Mutating a minibinder against a Rickettsiales host attachment protein

The target is the host attachment protein from Rickettsiales.

Target sequence: MTYKLVLVIDSKFAKIYEAEGLRLKNLISEYKADELGISHKKQSLRTGFKKLAGGSSHFFDPHTETKDIERDDFSKKISDIIKSMLKEKSFSEIILIASPKVLNLMRKYISKISNIAVKEIAKDLINSNDEQIEKVAFS

Starting binder: SFFRMLSKKDLKKLEKLYREYVKDAPKDEKKAAKAFERKIRRKYGKSGKMSEKQIRILLLHVKIFKVLFPDDPEERYKFFVRQFEKQL

Backbone model:
């Protein structure tokens, strides 16, 4: 029998399941972006200053830029976790379940993984229960 | 969740074992990880407090925390402790 890895993710939360056949077998782990050190509470956020080195307008909204950076950083960290899981166990497929925006970010990092099938599902199921996630993943 | 399956006493013992791993990891990560695995299997595997599946998931998390904080074993420890708090 072969295992599949099911990732449900949005900009703030990720759930990673192990599946076999048409069933979610285990929730392997779940993550919050703020728990991964992605929140830049310190005054080490420099995106506004770095971006403005070219002398453009200073009315840039640091809150929006910070969220884009955080979203990308979260997607990258989750992709690194997926790669680590793939090294420890053989999976035949990754099933990505996220909104189109988050899928684009995840695809950027997951496409670098060779020798695994990737199925994408453009749905935001982060607040769905396991039965709903299972039905969508394997329908 | 995985950590929810253990008593608070067993979670404290697990935390202590992980702290030992974190202290040893800068000298030799592979040796420290192997020592942690042996202690987990002896203390929780032989007693039946964790199944083989649960032990494998715990050991996977050790690898994940290294991926998340590759140069900061103390942050790995802080992150591990925060996972306890979710079970309380």
């Amino acid at each position: 029998m072969t295992y599949k890895l099911v990732l449900v993710i949005d900009s703030k939360f990720a759930k990673i399941y192990e599946a076999e056949g048409l069933r979610l077998k285990n929730l392997i782990s779940e993550y919050k972006a703020d728990e991964l050190g992605i929140s830049h509470k310190k005054q080490s956020l420099r995106t506004g200053f770095k971006k403005l080195a070219g002398g453009s307008s200073h009315f840039f909204d640091p809150h929006t830029e910070t969220k884009d950076i955080e979203r990308d950083d979260f997607s990258k960290k989750i992709s690194d976790i997926i790669k680590s899981m793939l090294k420890e166990k053989s999976f035949s497929e990754i099933i990505l379940i996220a909104s189109p925006k988050v899928l684009n970010l995840m695809r950027k990092y997951i496409s670098k993984i060779s020798n695994i099938a990737v199925k994408e599902i453009a749905k935001d199921l982060i607040n769905s229960n396991d039965e709903q996630i299972e039905k969508v993943a394997f329908s | 969740s995985f950590f929810r399956m253990l008593s608070k006493k067993d979670l404290k013992k697990l935390e202590k074992l992980y702290r030992e791993y974190v202290k040893d990891a800068p000298k030799d990560e592979k040796k420290a990880a192997k020592a942690f695995e042996r202690k987990i299997r002896r203390k929780y595997g032989k007693s039946g407090k964790m199944s083989e599946k649960q032990i494998r998931i715990l050991l996977l998390h050790v690898k994940i925390f290294k991926v998340l904080f590759p140069d900061d074993p103390e942050e790995r420890y802080k992150f591990f402790v925060r996972q306890f708090e979710k079970q309380l």

All structures and changes in binding described here are predicted, not measured.

1. Q: Can I order p.Gln83His without worrying about losing binding? A: Yes, binding is predicted to hold steady. In the binder's fourth helix, Gln83 only grazes target Glu35, while histidine rests against target Tyr31. Binder Lys86 loses its salt bridge to Glu35, perhaps offsetting that gain. The starting design remains the running best.

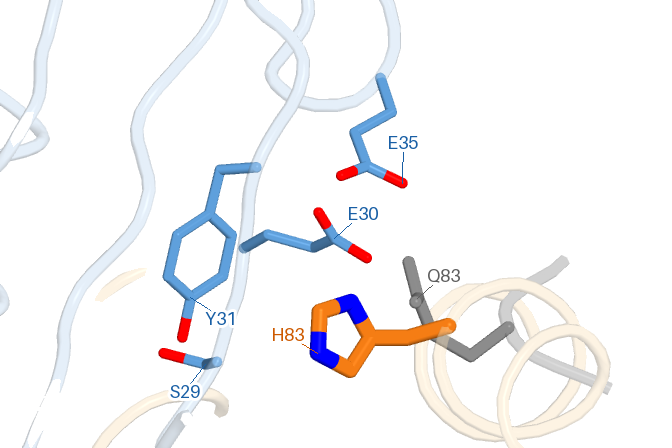
Binder p.Gln83His near target Tyr31 and Glu35, with the old side chain gray, the new one orange and target residues blue. Dashes in these pictures mark polar contacts in a single prediction; the discussion ignores those that don't recur across predictions.

2. Q: Does binding rise after p.Leu60Phe, p.Leu68Ala and p.Arg82Tyr? A: No, predicted binding falls. In the binder's third helix, Leu60 lies against target Met85 and Glu88, and Leu68 against target Leu36 and Ile81; binder Arg82 skims target Glu35. The variant cannot be placed reliably. Altered hydrophobic fit is a plausible cause, but no single mutation can be blamed, and all are dropped.

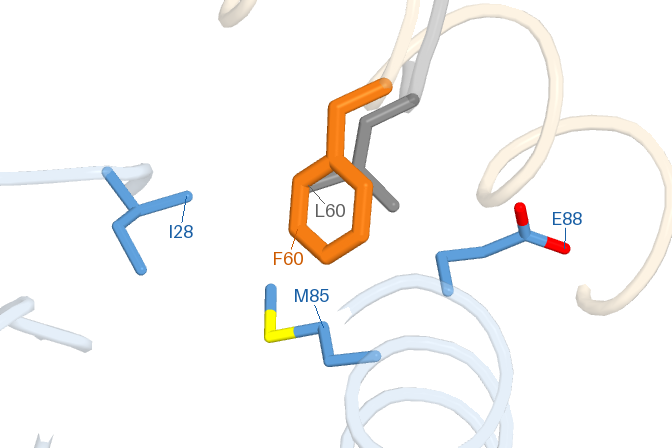
Binder p.Leu60Phe with target Ile28, Met85 and Glu88.

3. Q: How does predicted affinity change with p.Phe69Ile? A: It falls, and the binder's placement becomes uncertain. Phe69, in a binder loop, has no consistent target contact, so contacts do not explain the loss. Phenylalanine stays.

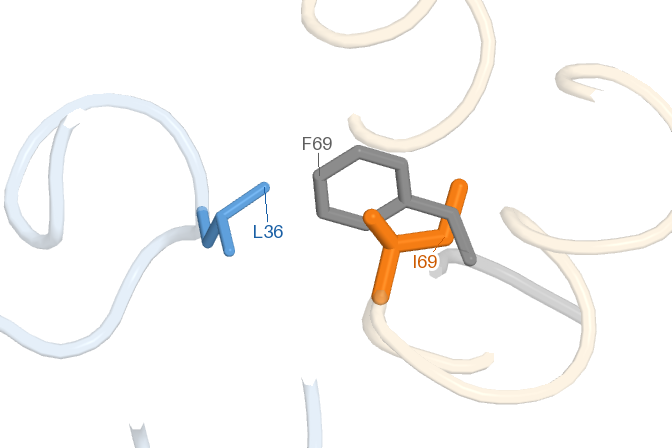
Binder p.Phe69Ile with target Leu36.

4. Q: Is binding preserved in the p.Phe79Leu variant? A: Preserved and improved, by prediction. Phe79, in the binder's fourth helix, touches target Tyr31, Glu35 and Leu36; leucine keeps only Leu36. Binder Phe69 replaces Leu68 against Leu36, binder Arg82 meets Glu35, and binder Gln83 hydrogen-bonds to the backbone of target Glu30. The smaller hydrophobic side chain may let its neighbours settle closer. This becomes the running best.

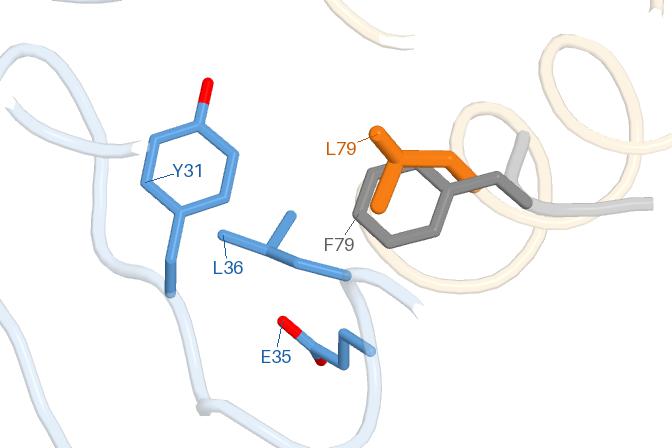
Binder p.Phe79Leu with target Tyr31, Glu35 and Leu36.

5. Q: Can I order p.Ile64Lys without risking binding? A: No, predicted binding drops sharply. Ile64, in the binder's third helix, nestles against Ile81 and Met85 on a target helix. With lysine, no dependable complex emerges, probably because burying a charge against these nonpolar side chains is costly. Isoleucine stays.

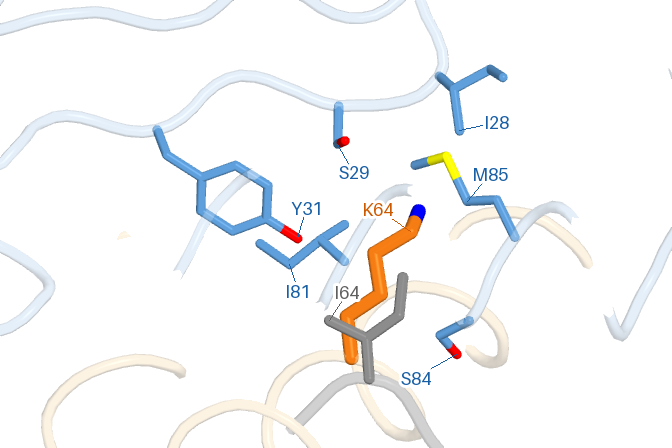
Binder p.Ile64Lys with target Tyr31, Ile81, Ser84 and Met85.

6. Q: Does binding rise after p.Leu68Met and p.Gln83His? A: No, it is predicted to fall. Binder Leu68 now touches target Lys77 and Ile81, while binder Gln83 bonds to the target's Glu30 backbone and touches Tyr31. The variant's position is unresolved. Histidine was tolerated earlier, which casts suspicion on methionine, but that was in a different background. Neither is kept.

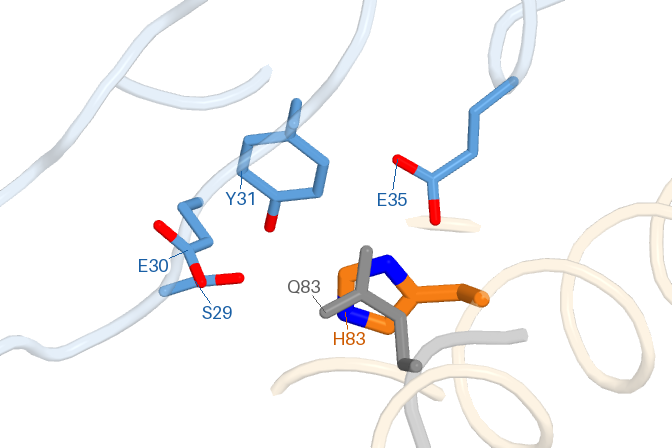
Binder p.Gln83His with target Ser29, Glu30, Tyr31 and Glu35.

7. Q: What happens to predicted affinity with p.Ile57Leu and p.His61Asn? A: It rises. Both sit in the binder's third helix. Ile57 has no lasting contact, whereas leucine reaches target Asn26 and Ile28. His61 merely leans on target Ser29, whereas asparagine hydrogen-bonds to it and to the Ile28 backbone, a natural role for a small amide beside a strand. Binder Phe65 and Leu79 also gain contact with target Tyr31, as binder Gln83 loses it. The pair shares the credit and enters the running best.

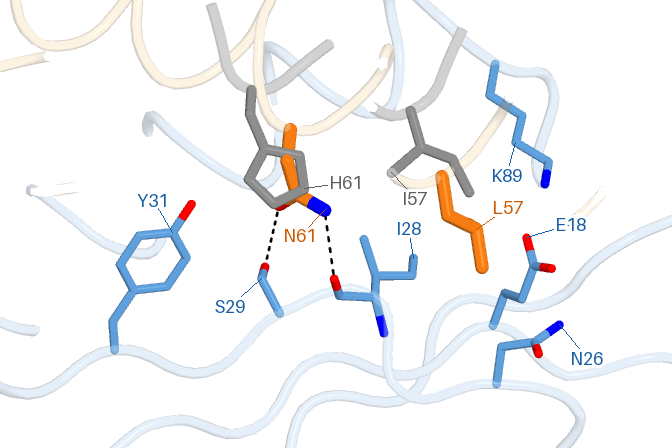
Binder p.Ile57Leu and p.His61Asn with target Asn26, Ile28 and Ser29.

8. Q: Does the p.Lys53Glu variant preserve binding? A: Yes, and predicted binding improves. Lys53, in the binder's third helix, only brushes target Glu18 and Asn26. Glutamate hydrogen-bonds to Asn26, which apparently outweighs bringing its negative charge near Glu18. The mutation joins the running best.

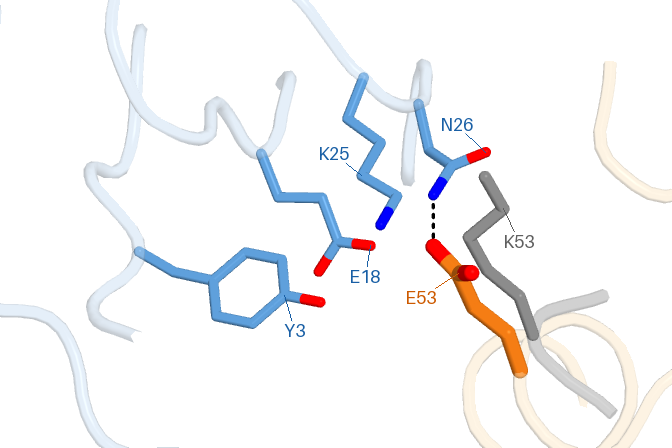
Binder p.Lys53Glu with target Tyr3, Glu18 and Asn26.

9. Q: Can I order p.Leu57Tyr, p.Asn61Phe and p.Phe69Val without losing binding? A: No, a large drop is predicted, with no trustworthy placement. Binder Leu57 touches target Asn26, and binder Phe69 lightly contacts target Glu35 and Leu36. Phenylalanine cannot reproduce binder Asn61's side-chain hydrogen bonds to the target strand, and the added rings may crowd it. These effects cannot be separated, and none of the mutations is kept.

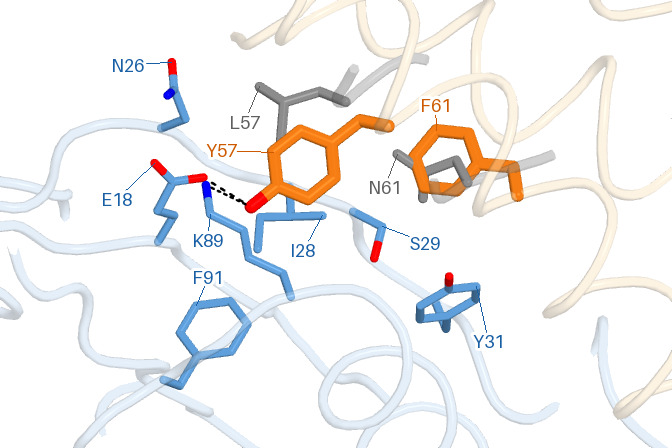
Binder p.Leu57Tyr and p.Asn61Phe with target Asn26, Ile28 and Ser29.

10. Q: Does binding rise after p.Leu79Arg? A: No, predicted binding falls steeply. Binder Leu79 sits against target Tyr31 and Glu35. Arginine might seem a good partner for that glutamate, yet the variant finds no convincing fit. With leucine also ahead of phenylalanine, this spot seems to prefer a compact nonpolar group. Leucine stays.

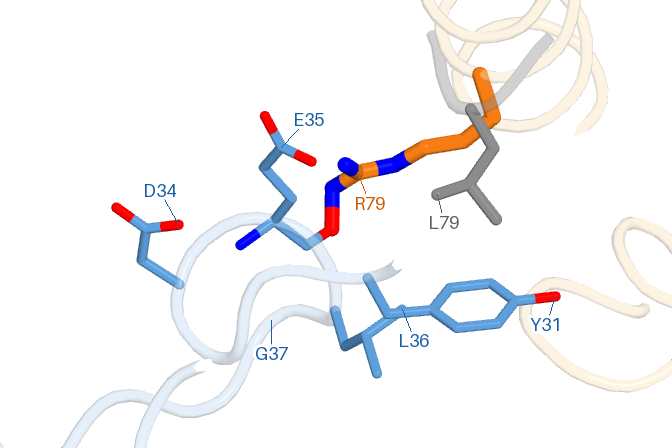
Binder p.Leu79Arg with target Tyr31, Glu35 and Leu36.

11. Q: How does predicted affinity respond to p.Gln83His and p.Gln87Asn? A: It holds steady. Binder His83 keeps glutamine's hydrogen bond to the target's Glu30 backbone and adds contact with Ser29. Binder loop position 87 has no regular target contact in either form. Binder Arg56 gains a salt bridge to target Glu18 but approaches the like charge of target Lys89, so these effects may cancel. The running best stands.

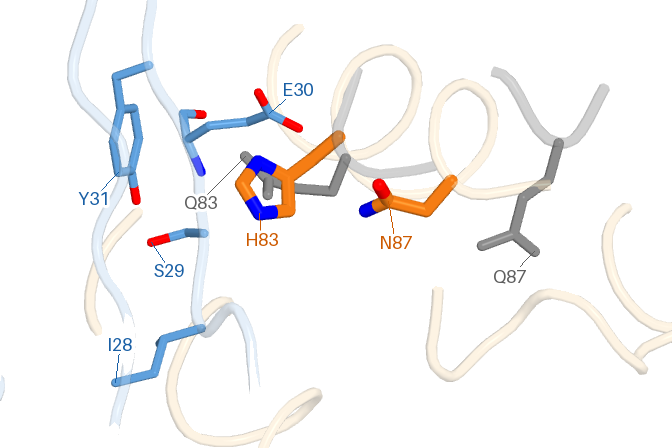
Binder p.Gln83His and p.Gln87Asn with target Ser29, Glu30 and Tyr31.

12. Q: Is binding preserved with p.Glu53Phe, p.Phe65Tyr and p.Leu79Met? A: No, predicted binding is greatly reduced, and the variant has no reliable placement. Phenylalanine cannot make binder Glu53's hydrogen bond to target Asn26. Binder Phe65 and Leu79 both press on target Tyr31, where an added hydroxyl or longer chain could spoil the fit. Any of these may contribute, and all are discarded.

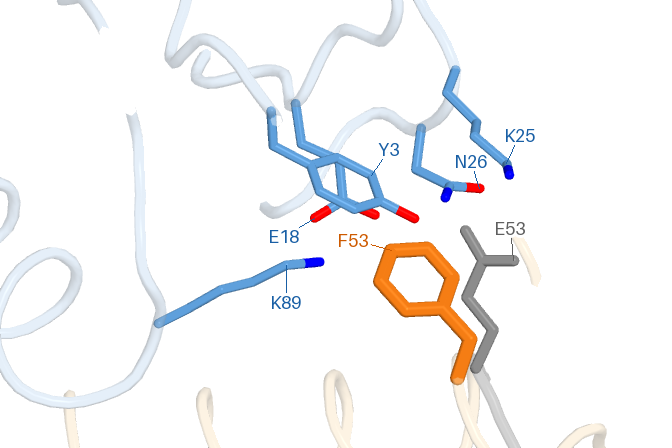
Binder p.Glu53Phe, laid onto the earlier design's pose, with target Tyr3, Glu18 and Asn26.

13. Q: Can I order p.Gln83His alone on the running best without losing binding? A: Yes, predicted binding is about level. Histidine retains the hydrogen bond to the target's Glu30 backbone and touches Ser29 and Tyr31, while binder Arg56 again meets both target Glu18 and Lys89. Either residue seems to supply the backbone bond adequately, and glutamine stays.

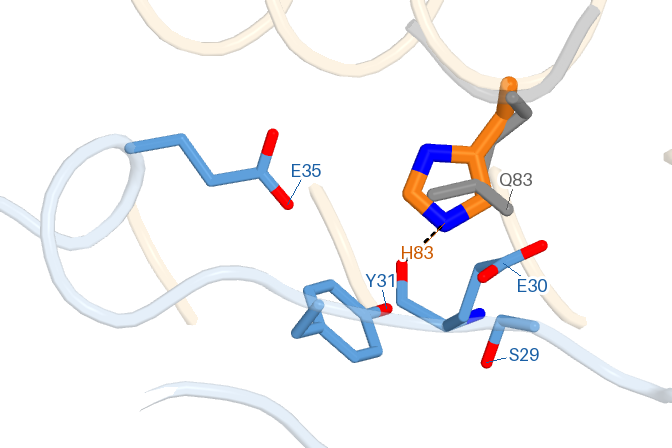
Binder p.Gln83His with target Ser29, Glu30 and Tyr31.

14. Q: Does binding rise after p.Leu57Asn, p.Leu68Lys and p.Glu75Arg? A: Yes, it is predicted to rise. Binder Asn57 trades leucine's contact with target Asn26 for hydrogen bonds to Glu18 and Lys89 and contact with Ile28. Binder Lys68 gives up target Tyr31, keeps Ile81, and hydrogen-bonds to Ser84 and the Asp80 backbone. In the binder's fourth helix, Glu75 hardly reaches target Glu35, whereas arginine bonds to its backbone and lies against Leu36; a positive charge plausibly suits this acidic stretch.

Elsewhere, binder Phe2 gains target Lys25 and Asp130, and binder Leu79 regains Leu36. Binder Leu60 loses target Met85, and binder Asn61 its bond to target Ser29. No mutation is isolated, and all three enter the running best.

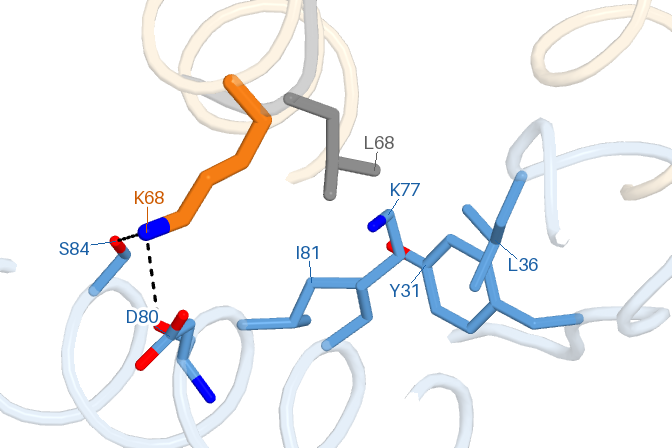
Binder p.Leu68Lys with target Asp80, Ile81 and Ser84.

15. Q: What do p.Glu53His, p.Arg75His and p.Arg82Lys do to predicted affinity? A: It falls sharply. Binder Glu53 now hydrogen-bonds to target Tyr3, which histidine only touches. Binder His75 keeps the bond to the target's Glu35 backbone but loses Leu36, as does binder Leu79. Binder Lys82 retains the salt bridge to Glu35 but loses arginine's contacts with target Glu30 and Lys32, along with the nearby like charge. Accumulated losses may explain the drop, and none of the mutations is kept.

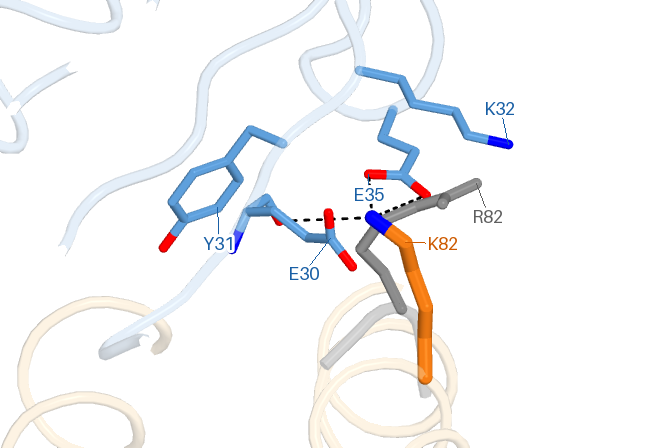
Binder p.Arg82Lys with target Glu30, Lys32 and Glu35.

16. Q: Is binding preserved in the p.Lys68Met variant? A: Yes, essentially preserved in the prediction. Methionine still lies against target Asp80 and Ile81 but lacks lysine's hydrogen bonds. Binder Phe2 loses target Lys25 and Asp130, and binder Asn57 its bond to target Glu18. In this background, packing at position 68 appears to matter more than charge. The running best keeps lysine.

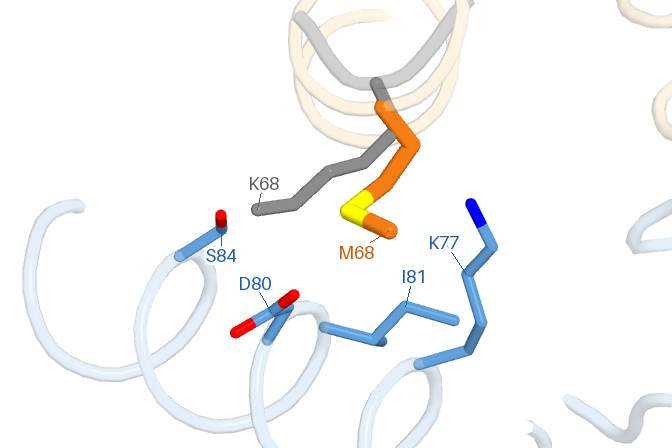
Binder p.Lys68Met with target Asp80, Ile81 and Ser84.

The best design overall is variant 14, predicted to bind far better than the start, with a confidently modelled interface. It carries p.Lys53Glu, p.Ile57Asn, p.His61Asn, p.Leu68Lys, p.Glu75Arg and p.Phe79Leu.

Final binder: SFFRMLSKKDLKKLEKLYREYVKDAPKDEKKAAKAFERKIRRKYGKSGKMSEEQIRNLLLNVKIFKVKFPDDPERRYKLFVRQFEKQL

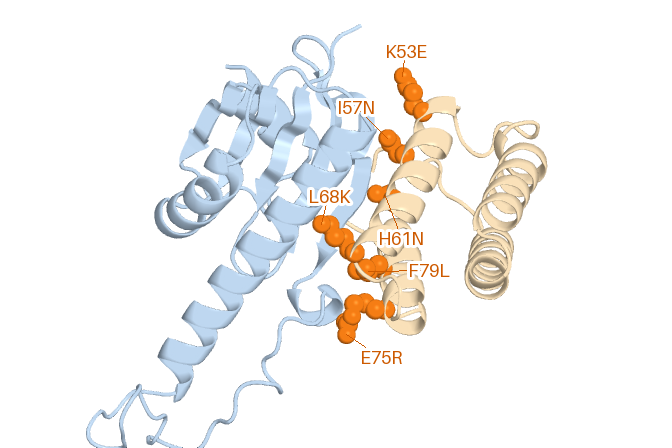
The whole final complex, with the target pale blue, the binder pale orange and side chains that differ from the start as orange spheres.

The predictions favor a hydrophobic centre: binder Ile64 against target Ile81 and Met85, and compact binder Leu79 against target Tyr31, Glu35 and Leu36, flanked by binder Phe65 and Phe69. Around it they favor hydrogen-bonding side chains: binder Glu53 toward target Asn26 or Tyr3, binder Asn61 toward the target's Ile28 backbone, and glutamine or histidine at 83 toward its Glu30 backbone. Binder Asn57, Arg75 and Arg82 also appear well placed, though neither they nor Asn61 are tested alone. In the final background, binder position 68 accepts lysine or methionine against target Asp80 and Ile81.

The predictions argue most clearly against lysine at binder position 64 and arginine at 79, and also against isoleucine at 69. New aromatic rings at 53, 57, 60 and 61 deserve caution, although that evidence comes only from combined mutations.